Recognition of the DegV surface by a helical minibinder

A surface that mixes hydrocarbon with charge poses a problem for any partner: it must cover the nonpolar groups without burying polar ones unpaired or bringing like charges together. The site considered here, on the bacterial fatty acid-binding protein DegV, is of this kind, with leucine-bearing helices beside strands and loops that carry acidic, basic and hydroxyl groups. All structures and binding outcomes described here come from computation, and none has been measured.

Target sequence: MSKIAIVSDSACDLPSYIVEKYDIKILPLRVIYENAEYRDGIDIQPQEVYDRLEEEIPKTSLPEPVEVIELFDKLVGEGYTDVVCIALSAKLSGTYNLMQLIANDYDQQKLNIKVVDSKTLSMILGFIVLEAAMKVKDSGTIDEVLSTISIIRNKIQGCYVLKTLKFLKKGGRIGKVEGTVGELLDIKPIIGIDDEGAYYTIHKARGRKKSIQKIKDLIEDHFKGKLINISIIHGGAEEEATSLLEYVKKLYNINQCFITQISPALGVHTGPGLIGYTAYEV

Starting binder, 70 residues: MSVFIRLLLEFWEFRNDKEKREYILEEYEKEYEKVEKESKKSGDPEYYEKVLKKADSVYELMLFIAGDSI

In silico complex, binder last:
Amino acid sequence: MSKIAIVSDSACDLPSYIVEKYDIKILPLRVIYENAEYRDGIDIQPQEVYDRLEEEIPKTSLPEPVEVIELFDKLVGEGYTDVVCIALSAKLSGTYNLMQLIANDYDQQKLNIKVVDSKTLSMILGFIVLEAAMKVKDSGTIDEVLSTISIIRNKIQGCYVLKTLKFLKKGGRIGKVEGTVGELLDIKPIIGIDDEGAYYTIHKARGRKKSIQKIKDLIEDHFKGKLINISIIHGGAEEEATSLLEYVKKLYNINQCFITQISPALGVHTGPGLIGYTAYEV
Amino acid sequence: MSVFIRLLLEFWEFRNDKEKREYILEEYEKEYEKVEKESKKSGDPEYYEKVLKKADSVYELMLFIAGDSI
């Protein structure tokens, strides 16, 4: 009898109650300070990262390789026959490559392991993982799970704005994001993820208020008149996220919605003040 | 477990110790050369290709770990 596990990394940003409800397995990324190292979302939470950023900007890294092996061993011991791993973009992290390497070395007679480079992150990845897990809960086959991942990835839209590009630059994840002319102009890029899984600039706007208005315009451009699933994503900006969700609720037919805080590891690169959305048509 | 996966695990464990990282890379190179030597004597090029592809993937991950920026 087939028993399928869904595995992702902590950059999927799924709320803990969703992870528990759908029995999703999460491999934590690492947050690395000079004198301490933490498992993302386990040993450190977003507020601690934001509180410390002015003092020390930490680094981030892929999950501990032995934890991947131990997870697969545990899944075998719990009677799982199949695993689908869904990793954040290989352009942003070695996590996909690590999962794939270990999966290829693992005893194929014990566990049938599929590894997917989502080419996304945050709740874009989170919705893909959630939909895969819901398919498993509805007794879907592994092929149906893989098909679901592909379908959702092709439908999903999202973007966000940061208060500063400083941390994205220092972390080496700036991708194709165009620098501003100067910080005195207060020009903010609206950032998305391209088809290859790298950050890029969708639009530019002057100031925070106009940046959020551009996000609202992009939601309308993609989803006017449609039934959607949506998450409002933030980093330490819950009030703004709540207001944005209230705005969306008044204008759109919503099947499922969330307000999500980005994970500490992503917050290292975005800094506090991130706000954005992820959505797809049902 | 492959010797190259074991070296990856050791590289992670000692990633903050520059001397131990260099030692592990030396062992990696020795194992890589050993596989290449065996491959030249072998009538099984498919096996050789699989082992070296795994070794190459391990090396790339070691670079990610050492680079701090991934």

In the starting model, the binder's first helix lays Ile5, Leu9 and Trp12 on the target, and Arg15 follows in a loop. Its third helix contributes Lys54, Val58, Leu61, Phe64 and Asp68. Each variant is made from, and compared with, the best design so far, called the parent. Mutations always refer to the binder.

1. In our calculations, R15E is predicted to weaken binding. In the parent, Arg15 forms a salt bridge with target Glu37 while lying near the like charge of target Arg30. Glutamate might seem a partner for Arg30, but it trades the bridge for a probable repulsion from Glu37. The variant has no reliable bound structure, so this explanation remains an inference. The parent is kept.

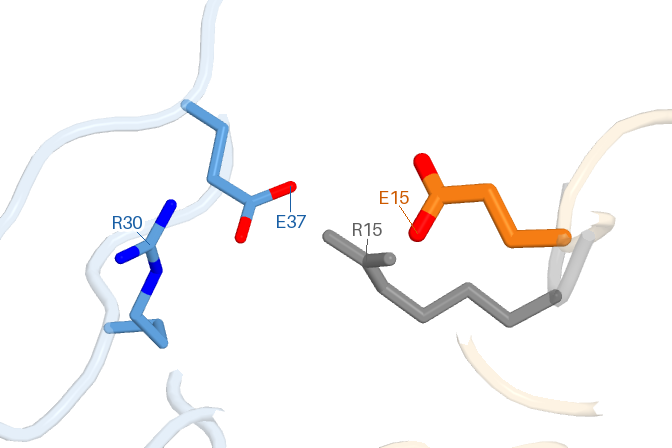
R15E beside target Arg30 and Glu37, with the old side chain in gray, the new one in orange and target residues in blue. The close-ups each come from a single predicted structure, whose polar contacts are dashed; some don't hold up in repeat predictions, and the text doesn't count them.

2. For S2Y, the predicted verdict is poorer binding. Ser2, in the binder's opening loop, only grazes target Asp105, whereas tyrosine packs against it. The added contact does not explain the loss, although an aromatic ring may be poor compensation for the water it displaces from a carboxylate. Ser2 stays.

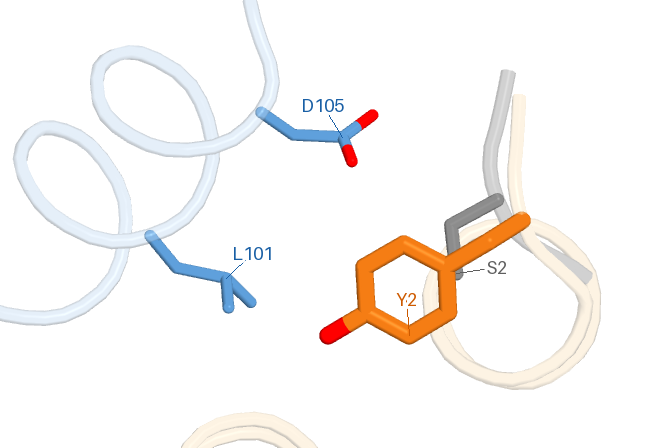
S2Y with target Leu101 and Asp105.

3. With L8M, L9I and L61Y together, the computed affinity falls. In the parent, Leu8 of the first helix brushes target Leu98 and Leu101, Leu9 rests on target Pro65, Val66 and Ile69, and Leu61 lies against target Asn97, Leu98 and Leu101. The replacements are all largely nonpolar but differ in shape, and the variant cannot be placed with confidence. A poorer fit is plausible, though no single mutation can be blamed, and none is retained.

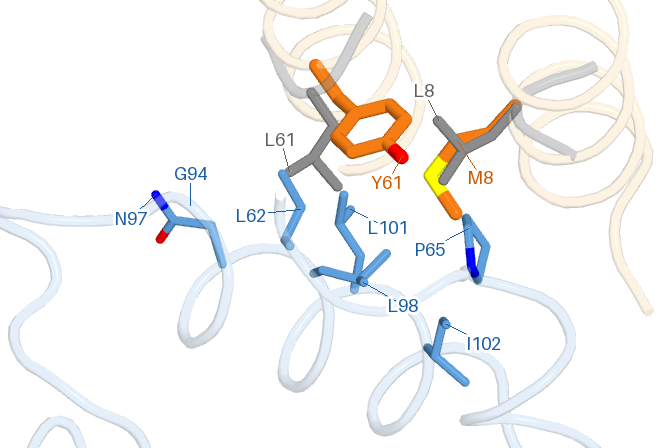
L61Y and L8M among target Leu62, Pro65, Gly94, Asn97, Leu98, Leu101 and Ile102.

4. When S57A is put into the binder, the modelled affinity roughly holds. Serine and alanine at this third-helix position both make only glancing contact with target Leu101, so the hydroxyl appears to contribute little. The parent is unchanged.

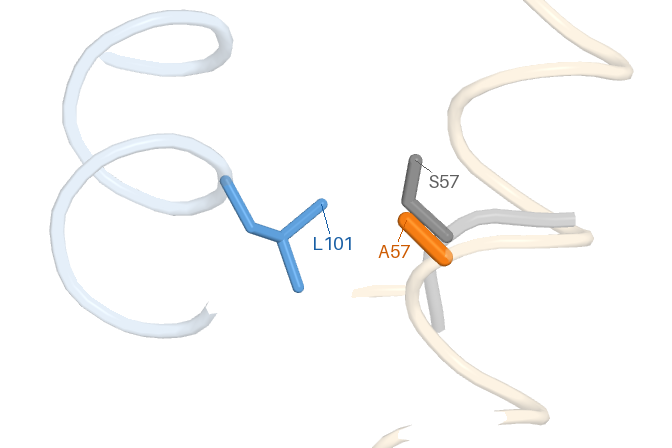
S57A near target Leu101.

5. The predicted effect of K54L, L61K and I70F together is strongly negative. The parent has a salt bridge from Lys54 to target Asp105, and a backbone hydrogen bond from its terminal Ile70 to target Arg173. The variant loses the charge needed for that bridge and puts a new charge in place of Leu61, which faces target Leu98 and Leu101. Burying lysine there is a likely cost, but the mutations are not separated and no dependable complex emerges. All are discarded.

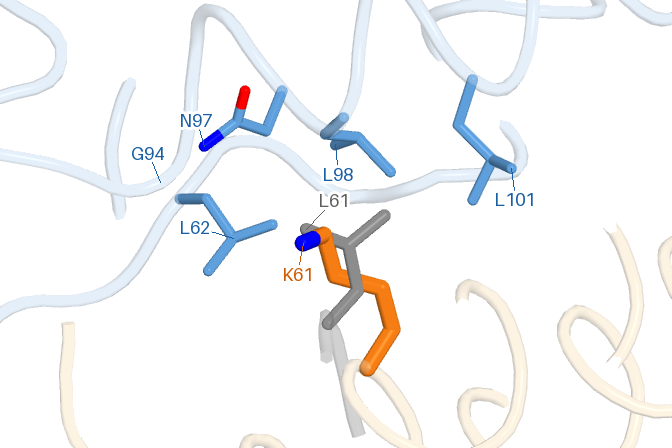
L61K facing target Leu62, Gly94, Asn97, Leu98 and Leu101.

6. In the calculations, D68N is predicted to leave binding about the same. Asp68, at the end of the third helix, forms a salt bridge with target Lys59. Asparagine keeps the packing but loses the ion pair, which suggests that the pair is worth little, as is common where water competes for both charges. Asp68 is kept.

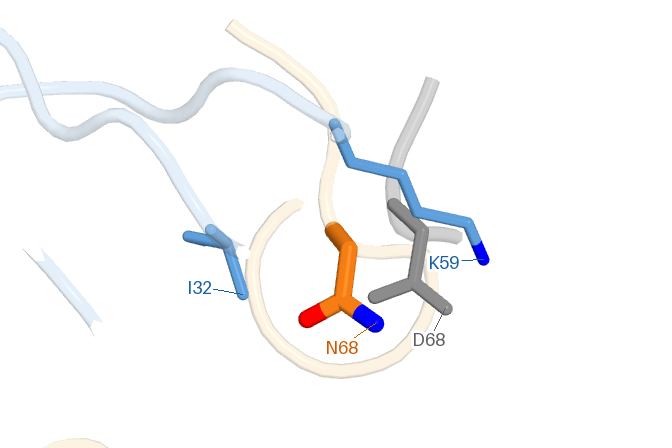
D68N with target Ile32 and Lys59.

7. For D68S, the computed verdict is essentially steady binding. The shorter serine gives up both the bridge and the packing, and merely skims target Lys59 and Thr60. Together with the asparagine variant, this implies that the parent depends on neither the charge nor the bulk of residue 68. The parent again stands.

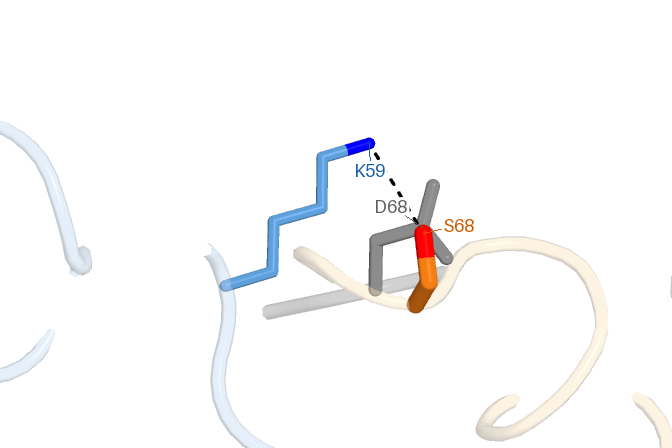
D68S near target Lys59.

8. With F64Q, the predicted affinity rises. Phe64 packs against target Leu62, whereas glutamine forms a hydrogen bond to the backbone of target Gly94. Binder Asp68 also comes to lie against target Ser61 and forms a hydrogen bond with it. An amide probably suits this spot because it can satisfy a backbone polar group, which a phenyl ring can only cover. This variant becomes the parent.

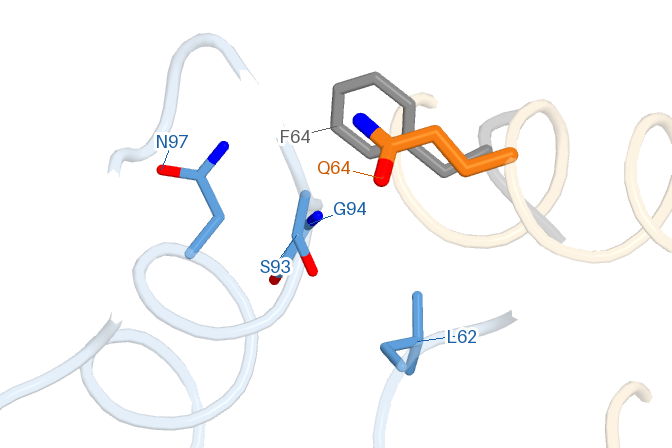
F64Q among target Leu62, Ser93, Gly94 and Asn97.

9. When R15K is introduced, the computed affinity increases. Lysine preserves the salt bridge to target Glu37, and the close approach to target Arg30 disappears. Elsewhere, binder Lys54 regains packing against target Asp105. Read alongside R15E, the result suggests that position 15 needs a positive charge that reaches Glu37 while staying clear of Arg30. Lys15 is carried forward.

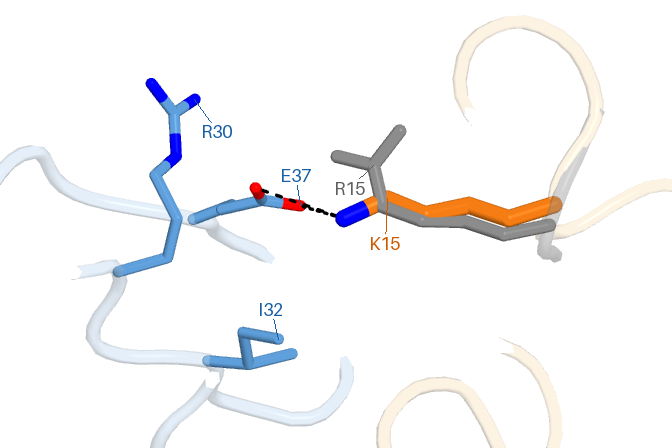
R15K with target Arg30, Ile32 and Glu37.

10. The modelled effect of L8A, V58K and I70M together is a large loss of binding. In the current parent, Leu8 packs on target Pro65, Val58 meets target Leu101, and Ile70 has no persistent partner. Alanine removes nonpolar surface and lysine brings a charge toward a leucine. Either could be costly, but the variant's position on the target is too uncertain to tell. The parent is retained.

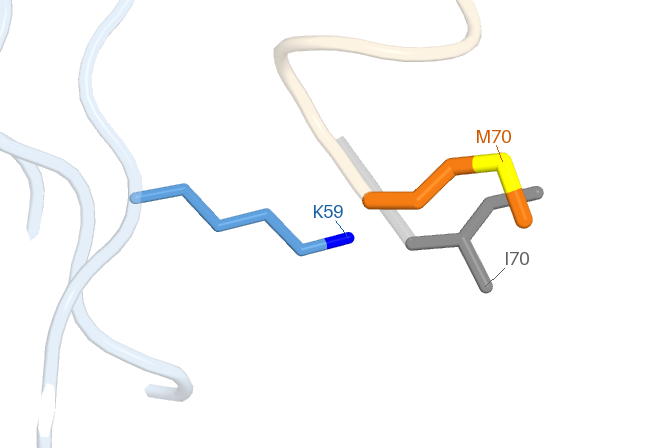
I70M near target Lys59, with the variant laid onto the parent's pose.

11. In our calculations, the combination of L8F, V58I and L61I is predicted to weaken binding greatly. Positions 8 and 58 grow where they meet target Pro65 and Leu101, and the branch point of residue 61 moves next to the backbone. No credible bound arrangement is found. Since every replacement is hydrophobic, shape probably matters here as well as nonpolar character, though the individual effects are unknown. None is adopted.

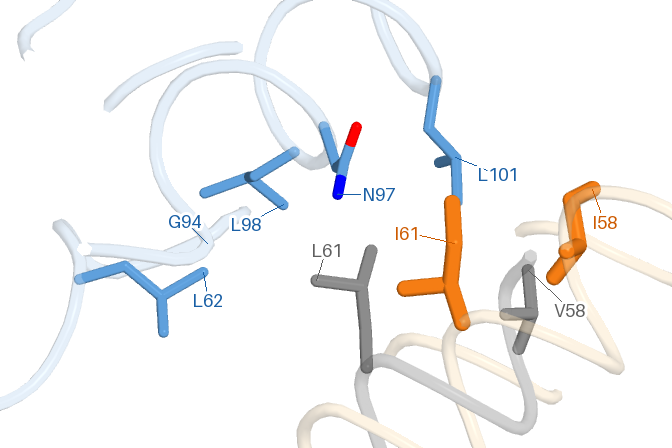
L61I and V58I against target Leu62, Gly94, Asn97, Leu98 and Leu101.

12. For L9I, S57G and Q64N together, the predicted verdict is weaker binding. Where Leu9 packs on target Pro65, Val66 and Ile69, isoleucine hardly reaches them, and binder Asp68 loses its packing on target Ser61. Residue 57 remains marginal at target Leu101, and in this comparison both amides at position 64 only graze target Leu62 and Gly94. Looser packing may account for the loss, but glycine could also destabilize the third helix. The parent stays.

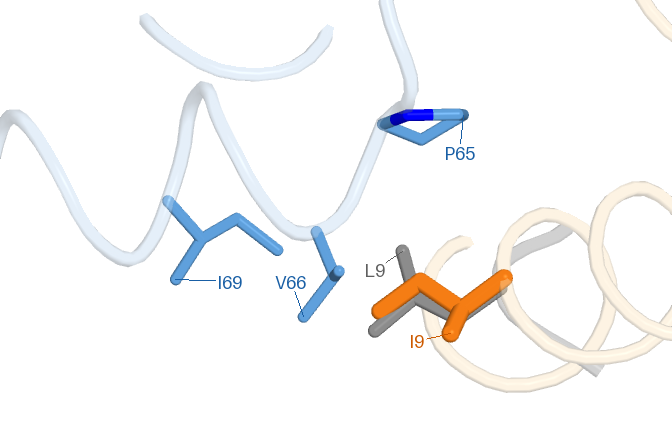
L9I opposite target Pro65, Val66 and Ile69.

13. With V58A, the modelled affinity rises. Alanine makes less contact with target Leu101 than valine does, but binder Lys54, one turn away, now packs on that leucine. The smaller residue may let the helix settle more comfortably, and alanine also favors helical structure. This reading agrees with the losses in both combinations that enlarge residue 58, although neither isolates it. Ala58 enters the parent.

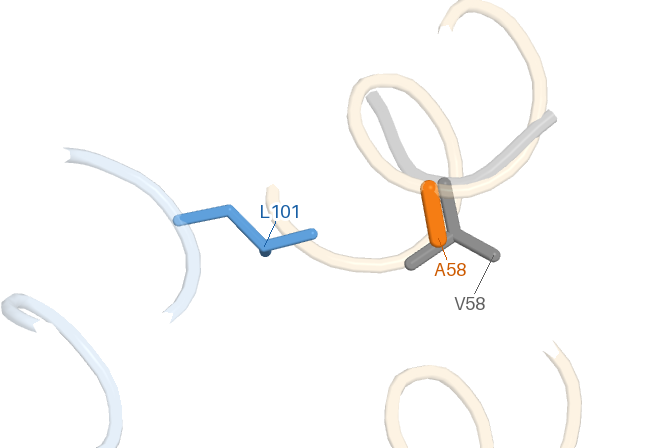
V58A beside target Leu101.

14. When F14N is put into the binder, the predicted affinity changes little. Neither residue makes lasting contact with the target from this position at the end of the first helix, which probably explains why so large a chemical change is tolerated. Phe14 remains.

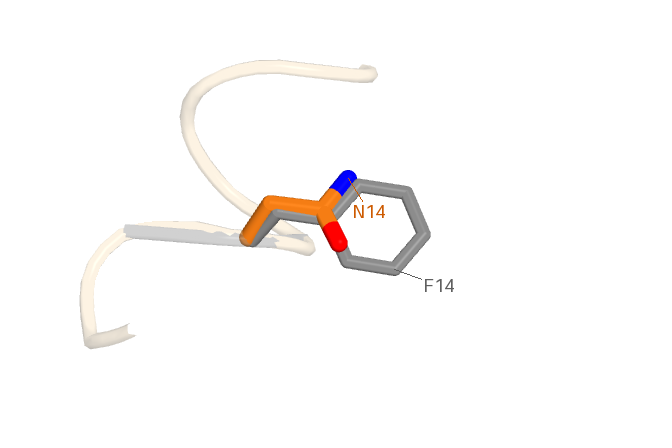
F14N, with no target residue close enough to be drawn.

15. The computed effect of I5V, E13N and K54M together is positive. Valine keeps the contacts of Ile5 with target Leu101 and Asp105. Methionine packs on the same residues, as Lys54 does, but without the salt bridge. Asn13 lightly touches target Glu64, where Glu13 has no stable contact, and binder Gln64 loses packing on target Leu62. Better nonpolar cover for Leu101, or less negative charge near Glu64, could explain the gain, but no mutation can be credited alone. All three are kept.

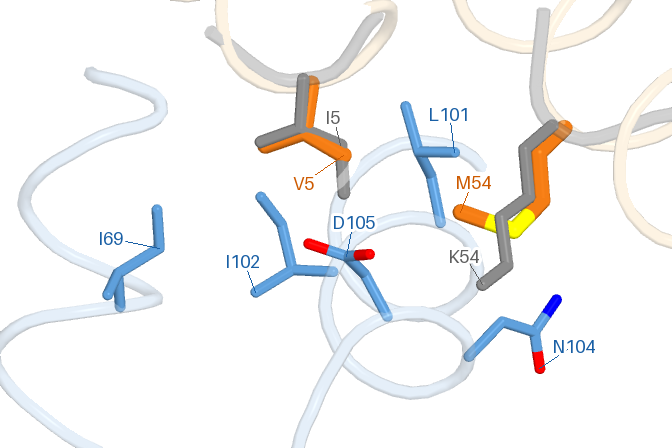
I5V and K54M with target Ile69, Leu101, Ile102, Asn104 and Asp105.

This variant is the best design overall. It carries I5V, E13N, R15K, K54M, V58A and F64Q, has a confidently modelled interface, and is predicted to bind far better than the starting design.

Final binder: MSVFVRLLLEFWNFKNDKEKREYILEEYEKEYEKVEKESKKSGDPEYYEKVLKMADSAYELMLQIAGDSI

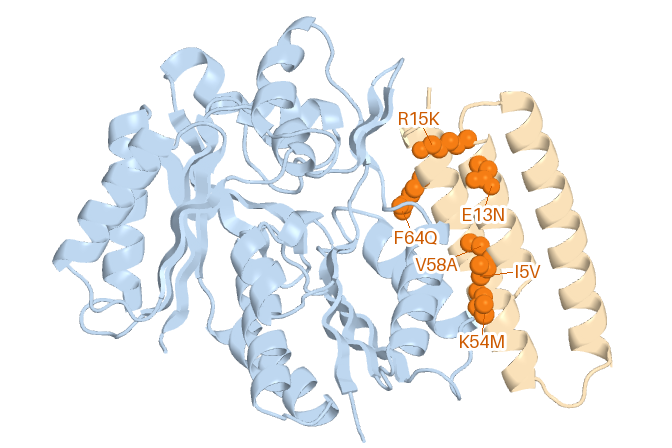
The final complex, with the target in pale blue, the binder in pale orange and the side chains that differ from the start as orange spheres.

For this target, the predictions favor a closely fitted nonpolar center. Binder Leu61 covers target Leu62, Gly94, Asn97, Leu98 and Leu101, while Val5 and Met54 meet Leu101 and Asp105, with a small alanine nearby at position 58. Binder Leu8, Leu9 and Trp12 gather around target Pro65, with Leu9 extending to Val66 and Ile69, and Trp12, never varied, to Arg30 and Glu64.

At the margins, the predictions favor well-placed polar groups: binder Lys15 for target Glu37, and binder Gln64 for the backbone of target Gly94. Binder Asp68 bonds to target Ser61, although its earlier bridge to Lys59 appears dispensable, as does the bridge from position 54 to target Asp105. The models argue against an acid at binder position 15 and tyrosine at position 2. Less certainly, because the evidence comes from combined mutations, they also disfavor charge or extra bulk at positions 58 and 61, and any reshaping of the leucines at 8, 9 and 61.